# Mutating a minibinder against a DUF2529 domain-containing protein

The target is a DUF2529 domain-containing protein from Bacillales.

Target sequence: MLKMLTTQLTGLLQRIASDQEETIEEAARLLAQAGITDGKVYFACFGEMKALEYNAAHAEEPFAKMTPWTDDAAITDMDRVLIVTRHANDEEALTLAQTLYDQFIPFAVITSEKEADAGKMADLAYVYVSLKMKQGLIPNDIGERIVVPHLLAALYLYEAIKVHYDDMLFNDEE

Starting binder sequence: SMQRIRELIQKLEKLERDKKKSEAKLKQLAEELAESTDGEDQPVIAQFIKVVEHRLAKIGRRAARTARELIAEIARS

This is the structural model for those sequences.
């Protein structure tokens, strides 16, 4: 059981990173625009993805210049936003995405669907990063696909973005 | 099919308003860059220009796609 889970999870993480390497770097570059200036990087994480937001703020290596999003945020065009959802059609996330779009504030999104299947969210996002999460990684006793690790995959992509972000923020002379 | 045609026309009208708003924003930013005397502000303004240019490119692709769908829908009616 655990060997199968480990193999399937490793395959997933390798695919989402290798297929989206340029996109991940682009997300980091977008967020770094706020990190280099006096802007903030707002994290707007919905549902279970709030654990990613907590990790970004409280980890031993926190995300520099991050601020949790609140409905009362006085966002400016020097700020950047990372939206993290389970699904691209999350209504609360789409409301925020439309507000940012109308204010010309670009954002990156991490969510389950491939960009082609993301609908309005793909239209509104400056950078779209997919978890490529469609079904469970392993079969249970009755052949149903189980273990759908949205949060784990999102945390992996977060760390990949952070590696590039930190490099840009702390080594940004070129 | 007439409802579909109306929806596509409304979508094109919304995209045209979005384009005009984005072009106005781009013009504003270009003027700000030209008037800037602060070397630290100029790269920030240039980044905003790239954001709006990226948005305009996406609007253009969406408008072209919507127009093709409209022509196809009219041809079927």
């Amino acid at each position: 059981m655990l060997k199968m889970l480990t193999t399937q999870l490793t395959g997933l993480l390798q695919r989402i990173a290798s297929d989206q390497e340029e996109t991940i770097e682009e997300a980091a570059r977008l967020l770094a625009q706020a990190g280099i200036t006096d802007g903030k990087v707002y994290f707007a994480c919905f549902g279970e993805m709030k654990a990613l937001e907590y990790n970004a703020a409280h980890a031993e290596e926190p995300f520099a210049k991050m601020t949790p999003w609140t409905d009362d945020a006085a966002i400016t065009d020097m700020d950047r936003v990372l939206i993290v959802t389970r699904h691209a059609n999350d209504e609360e996330a789409l409301t925020l995405a439309q507000t940012l779009y109308d204010q010309f504030i670009p954002f990156a999104v991490i969510t389950s669907e491939k960009e082609a299947d993301a609908g309005k969210m793909a239209d509104l996002a400056y950078v779209y990063v997919s978890l490529k999460m469609k079904q469970g990684l392993i079969p249970n006793d009755i052949g149903e696909r189980i273990v759908v690790p949205h949060l784990l995959a999102a945390l992996y992509l977060y760390e990949a973005i952070k590696v590039h972000y930190d490099d840009m923020l702390f080594n940004d002379e070129e | 099919s007439m409802q579909r045609i109306r929806e596509l026309i409304q979508k094109l009208e919304k995209l045209e308003r979005d384009k005009k708003k984005s072009e106005a924003k781009l013009k504003q930013l270009a003027e700000e860059l030209a008037e800037s005397t602060d070397g630290e502000d100029q790269p920030v303004i240039a980044q905003f220009i790239k954001v709006v240019e990226h948005r305009l490119a996406k609007i253009g692709r969406r408008a072209a796609r919507t127009a093709r769908e409209l022509i196809a829908e009219i041809a079927r009616s």

All structures and effects on binding here are a prediction model's presumably sensible estimates, not measurements.

## Around target Y101, F104 and D123

What does S22N, in the binder's first helix, do to the starting design?

Result: The mutant is disfavored by the calculation. Binder S22 only grazes target F104, and the larger asparagine brushes both Y101 and F104 without settling against either. Such faint contacts do not explain the loss. The starting design remains the parent, the best design so far and the one on which the next mutant is built.

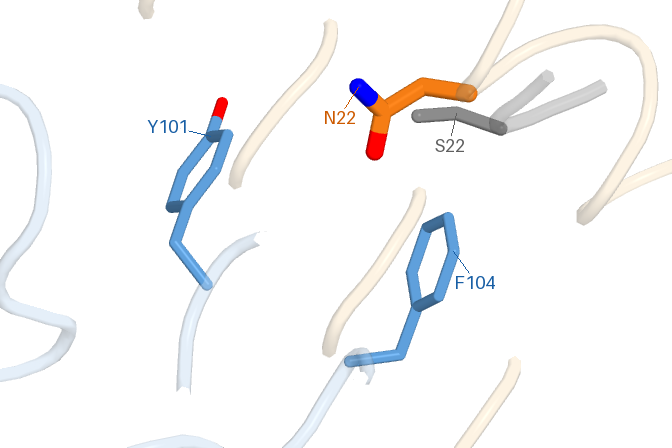
S22N beside target Y101 and F104, with the old side chain in gray, the new one in orange and target residues in blue. Throughout, dashed lines are the polar contacts of just the one model drawn; the text follows the consensus of the predictions, so the two can differ.

How does K21Q/K58R, with a mutation in each of the first two helices, compare with the parent?

Result: It comes out behind in the prediction. Binder K21 rests against target F104, which glutamine hardly reaches. Binder R58 keeps the lysine's hydrogen bonds to the backbone of target A122 and A125, but trades packing against D123 for a salt bridge with E115. Either mutation could be responsible, and a new salt bridge evidently does not guarantee a gain.

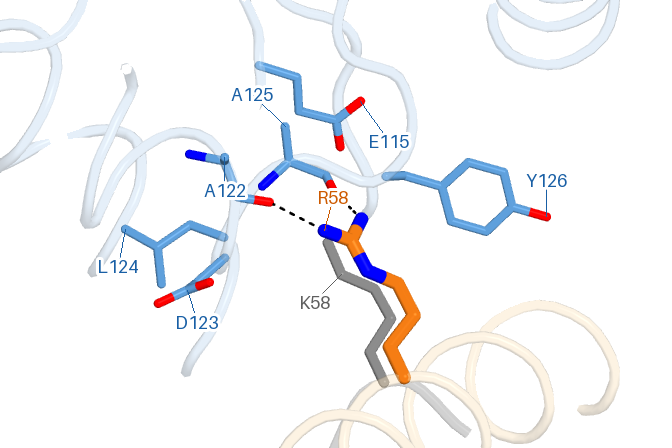
K58R among target E115, A122, D123, L124, A125 and Y126.

What happens when R62Q removes a positive charge from helix 2?

Result: The prediction is essentially unchanged, and the parent is kept. Binder R62 lies against target D123 and forms a salt bridge with it. Glutamine preserves the packing and offers a neutral hydrogen bond instead, which suggests that this position does not need a charge.

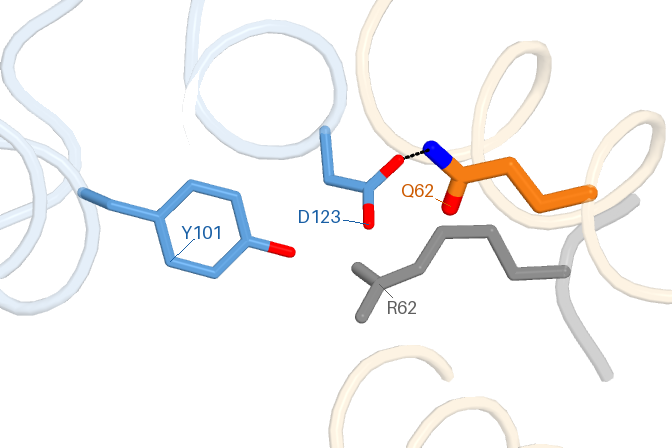
R62Q with target Y101 and D123.

How does H54Y/R55M, at adjacent positions in helix 2, fare?

Result: The calculation disfavors the pair. Binder Y54 leans on target Y126, as histidine does. Binder M55 stays against target F104 and reaches P106, but gives up arginine's packing on Y101 and its hydrogen bonds to that residue's backbone and side chain. Binder F48 also gains contact with target F104. Methionine's inability to donate those bonds is a plausible cause, though the two mutations are not separated here.

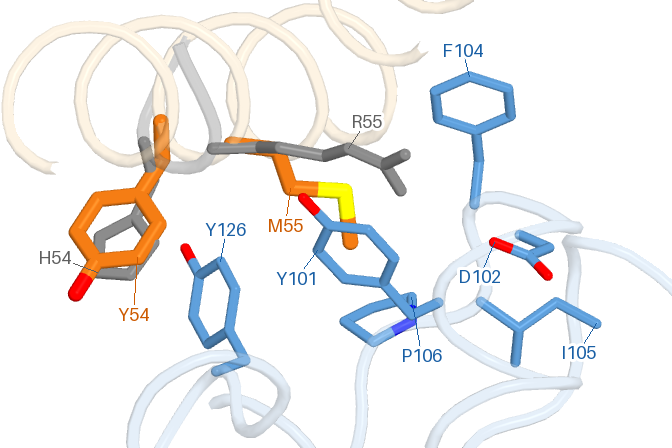
H54Y/R55M with target Y101, D102, F104, I105, P106 and Y126.

What about the polar substitution R55Q on its own?

Result: This mutant also comes out behind. Glutamine still sits against target Y101 and F104 and bonds to the Y101 backbone, but the bond to the tyrosine side chain is gone. Binder R62 picks up a hydrogen bond to target Y101 without making up the difference. Arginine's reach and its charged, flat guanidinium group probably suit this aromatic patch better than a shorter amide.

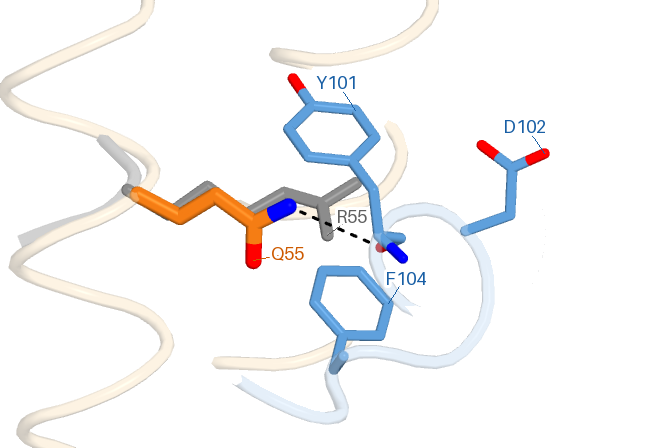
R55Q next to target Y101, D102 and F104.

Does placing a ring in helix 1 with K21H change the prediction?

Result: Mutant and parent come out about level, so K21 stays. Histidine lies against target F104 just as lysine does. The phenyl ring appears to accept either a small aromatic neighbor or the hydrocarbon stretch of a lysine.

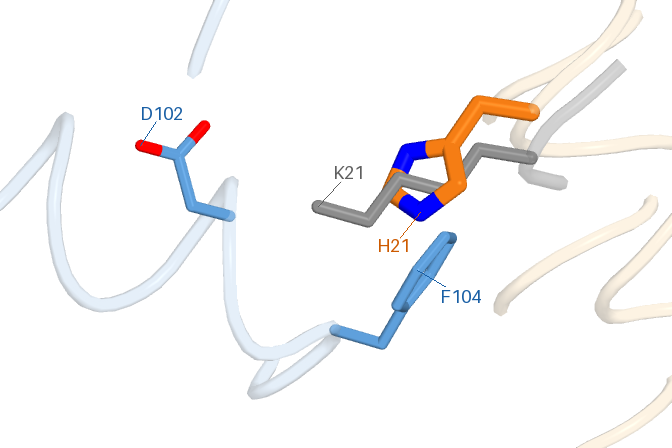
K21H near target D102 and F104.

## Target Y126 and the Y101–F104 patch

What is the effect of D18I/K50L, which makes a charged position in each of helices 1 and 2 hydrophobic?

Result: The mutant is strongly disfavored, and the model cannot place it on the target with confidence. In the parent, binder D18 touches target Y101 and hydrogen-bonds to it, while binder K50 only skims target Y126. An isoleucine side chain cannot accept that bond, making D18I the likelier culprit, but neither mutation is tested alone and there are no reliable new contacts to inspect.

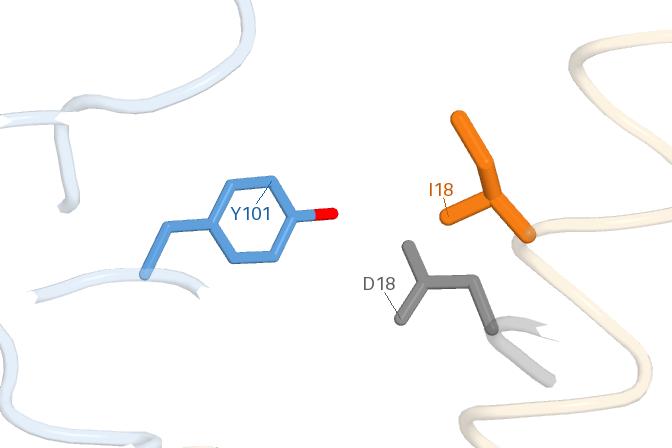
D18I with target Y101.

How does the calculation treat H54M/K58I, one turn apart on helix 2?

Result: It puts the mutant far behind, in a shifted pose. Both new side chains lie against target Y126, and the hydrogen bonds from binder K58 to the backbone of target A122 and A125 disappear. Binder V51 leaves target Y126, and binder R62 loses its salt bridge to target D123. New contacts from binder K11, F48 and R55 to target D123, F104 and Y126, respectively, do not compensate. The lysine's amino group may hold the helix in register by bonding to backbone carbonyls, although H54M could share the blame.

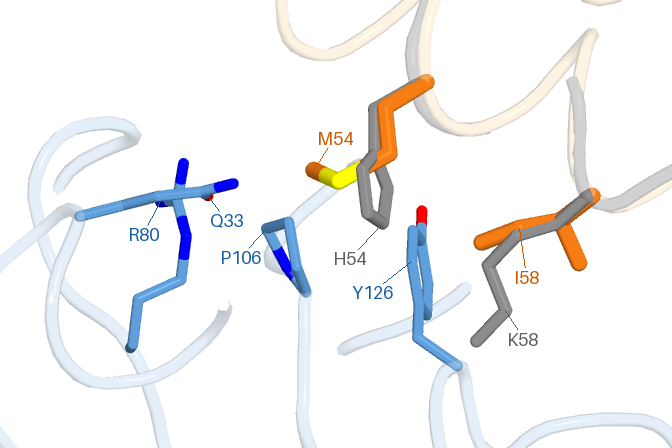
H54M/K58I with target Q33, R80, P106 and Y126, the old binder laid onto the new pose.

Where does K21R/K25F, on successive turns of helix 1, stand?

Result: It is neither favored nor disfavored, and is not carried forward. Both binder positions keep their contact with target F104, and R21 adds a hydrogen bond to the backbone of target D102. The extra bond and aromatic ring bring no net predicted benefit, perhaps because the lysines already cover target F104 adequately.

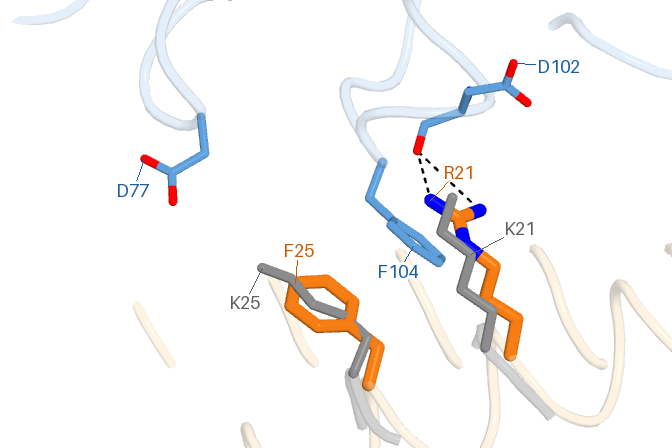
K21R/K25F with target D77, D102 and F104.

## Target D123 and the D77–M78 loop

What follows from R62I, which puts a branched hydrophobic residue into helix 2?

Result: The mutant comes out ahead in the prediction and becomes the parent. Isoleucine still rests on target D123 but cannot form a salt bridge, and binder K11 and R65 each pair with that aspartate instead. Removing the charge is unlikely to be the whole reason, since R62Q makes no difference. More plausibly, isoleucine supplies compact packing while letting other positive side chains reach the carboxylate.

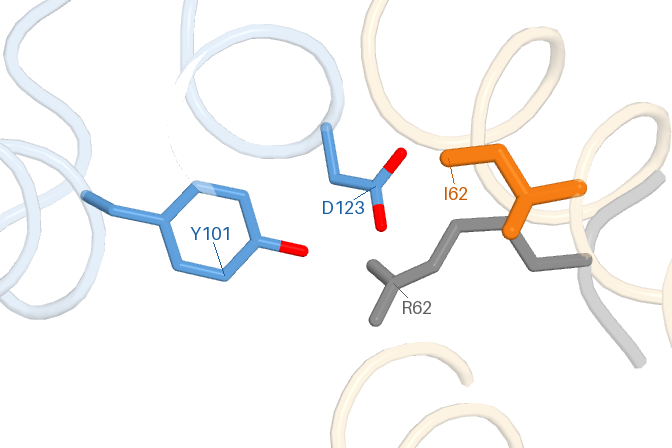
R62I beside target Y101 and D123.

With I62 in place, what does V44L in helix 2 do?

Result: The calculation sees little difference, and V44 is retained. Binder V44 touches target T37, whereas leucine finds no lasting partner, and binder F48 loses its contact with target M78. These contacts seem to contribute little to predicted binding.

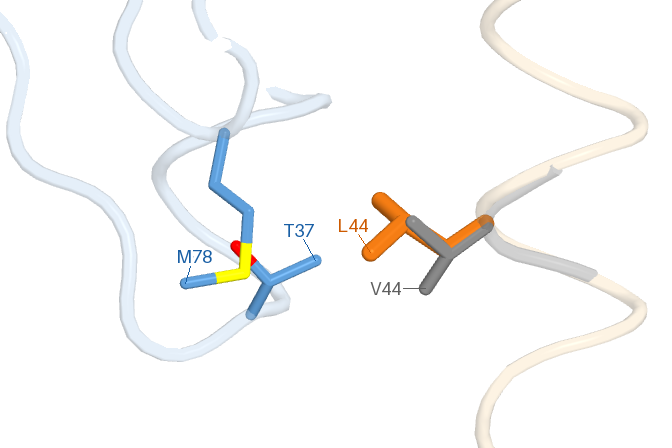
V44L near target T37 and M78.

How does the helix 1 mutant K11R/K21L compare?

Result: It falls behind the parent in the prediction. The salt bridge between binder K11 and target D123 is lost, as arginine makes no consistent contact despite carrying the same charge. Binder position 21 only brushes target F104, both before and after. The contacts therefore point toward K11R, though a cost from leucine cannot be excluded.

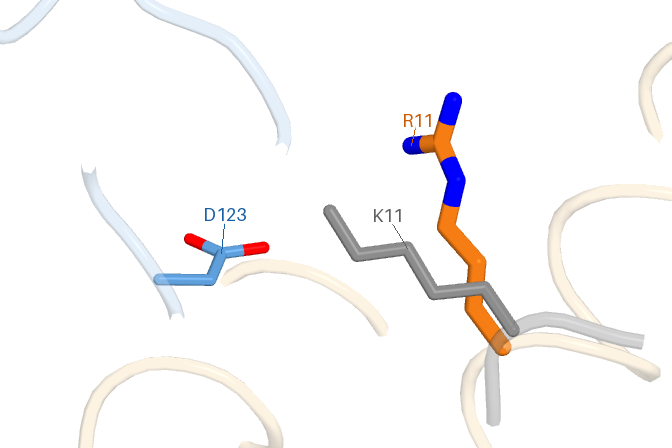
K11R with target D123.

What comes of A30Y/F48Q, which adds a ring to helix 1 and removes one from helix 2?

Result: The pair is favored by the calculation, and both mutations join R62I in the parent. Binder F48 lies against target D77 and M78, placing a nonpolar ring beside a carboxylate. Glutamine gives up the M78 contact but stays against D77 and hydrogen-bonds to it, probably a better chemical match. Binder position 30 has no stable contact with the target as alanine or tyrosine. It could still affect the binder's own fold, so the credit belongs to the pair.

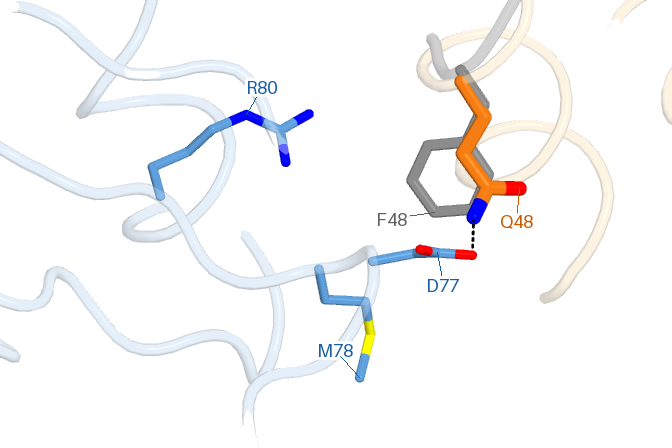
F48Q with target D77, M78 and R80.

## Along the binder's second helix

What does the double substitution R55I/K58I do to this parent?

Result: The mutant comes out far behind, with no trustworthy placement on the target. In the parent, binder R55 bonds to the backbone of target Y101 and lies against Y101 and F104, while binder K58 bonds to the backbone of target A122 and A125 and touches D123. Isoleucine has neither the reach nor the side-chain donors for these roles. The residue favored at binder position 62 thus seems ill suited where backbone carbonyls need partners, in line with the earlier mutants at 55 and 58.

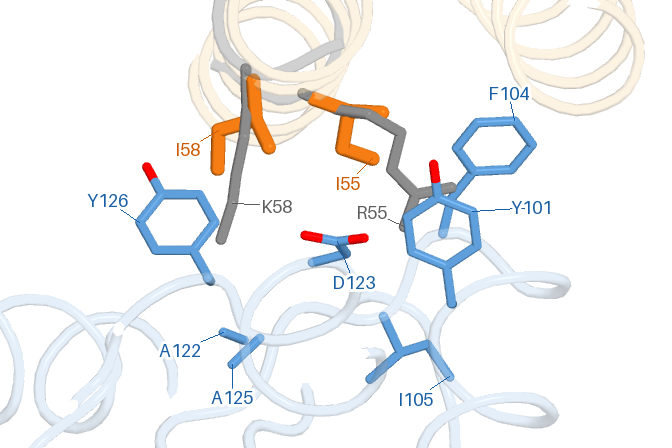
R55I/K58I laid onto the earlier design's pose, with target Y101, F104, I105, A122, D123, A125 and Y126.

How do the shorter, branched side chains of Q47T/K50V fare?

Result: The prediction is roughly a tie, so the parent stands. Binder T47 takes over glutamine's contact with target Q33, and binder V50, like lysine, only grazes target Y126. Binder H54 gains a hydrogen bond to target E26 with no evident net benefit. Tolerance of valine at position 50 adds indirect support to the suspicion about D18I in D18I/K50L.

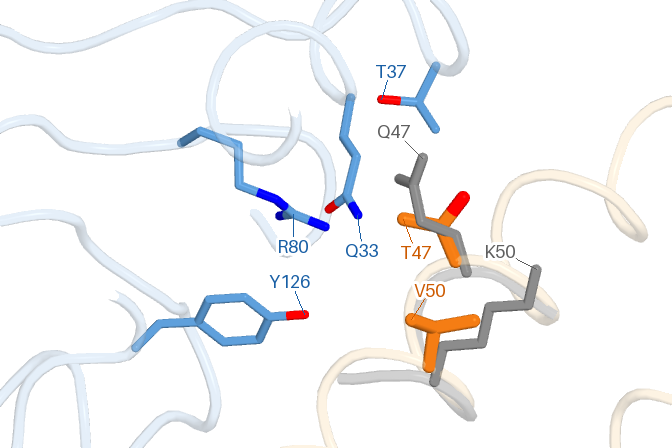
Q47T/K50V with target Q33, T37, R80 and Y126.

What happens when V44F/H54W introduces larger aromatic side chains?

Result: The calculation disfavors the mutant, and neither mutation is kept. Binder F44 settles against target D77 and M78, where valine now scarcely reaches M78, and binder W54 extends histidine's contact with target Y126 to A125. Binder K21 and V52 also gain packing on target F104, and K21 bonds to the backbone of target D102. The added contacts do not explain the loss, and they show that a larger interface need not be predicted to bind better.

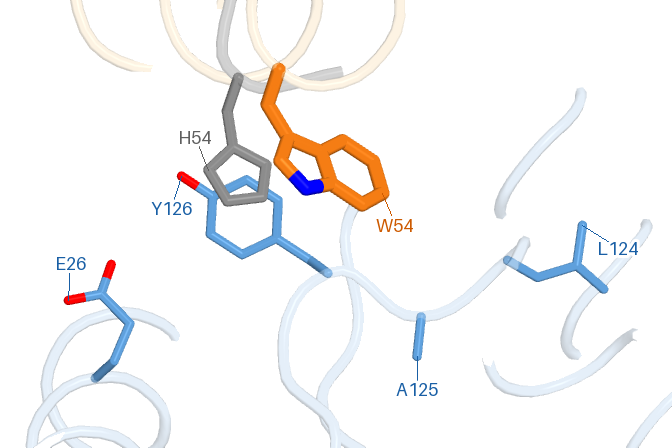
H54W among target E26, L124, A125 and Y126.

## The interface as a whole

The best design overall is A30Y/F48Q/R62I. It comes out far ahead of the starting design in the prediction, and its interface is modelled with confidence.

Final binder sequence: SMQRIRELIQKLEKLERDKKKSEAKLKQLYEELAESTDGEDQPVIAQQIKVVEHRLAKIGRIAARTARELIAEIARS

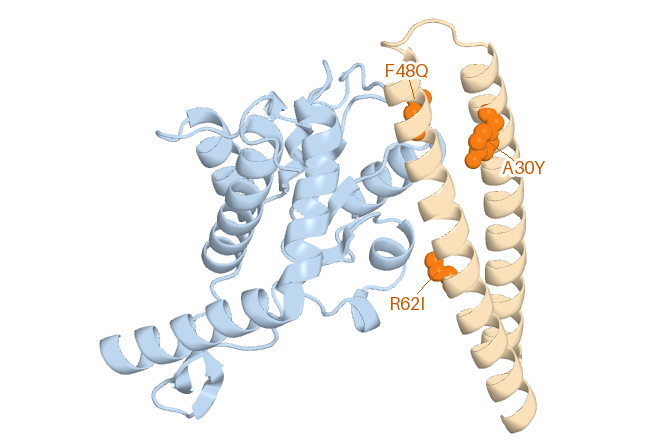
The whole final complex, with the target in pale blue, the binder in pale orange and side chains that differ from the start as orange spheres.

The predictions favor a binder whose second helix offers long, positively charged donors to the target's backbone: R55 for target Y101, and K58 for target A122 and A125. Every mutant that alters either is disfavored, although only position 55 is tested alone. From helix 1, binder D18 appears worth keeping as a hydrogen-bond acceptor for target Y101.

At target D123, the favored arrangement is a compact hydrophobic residue at binder position 62, with salt bridges supplied by binder K11 and R65. At target D77, it is a polar amide at binder position 48, seen only together with Y30. Packing completes the interface, with binder V51 and H54 on target Y126, V51 also on target P106, binder K25 on target F104 and binder Q47 on target Q33. Binder positions 21, 25, 44, 47 and 50 each tolerate some substitution without a predicted gain.

The calculations argue against hydrophobic replacements for the hydrogen-bonding residues at binder positions 18, 55 and 58, and against asparagine at 22. They also suggest caution in swapping lysine for arginine at 11 or 58, or enlarging H54, since the mutants carrying those changes all come out behind.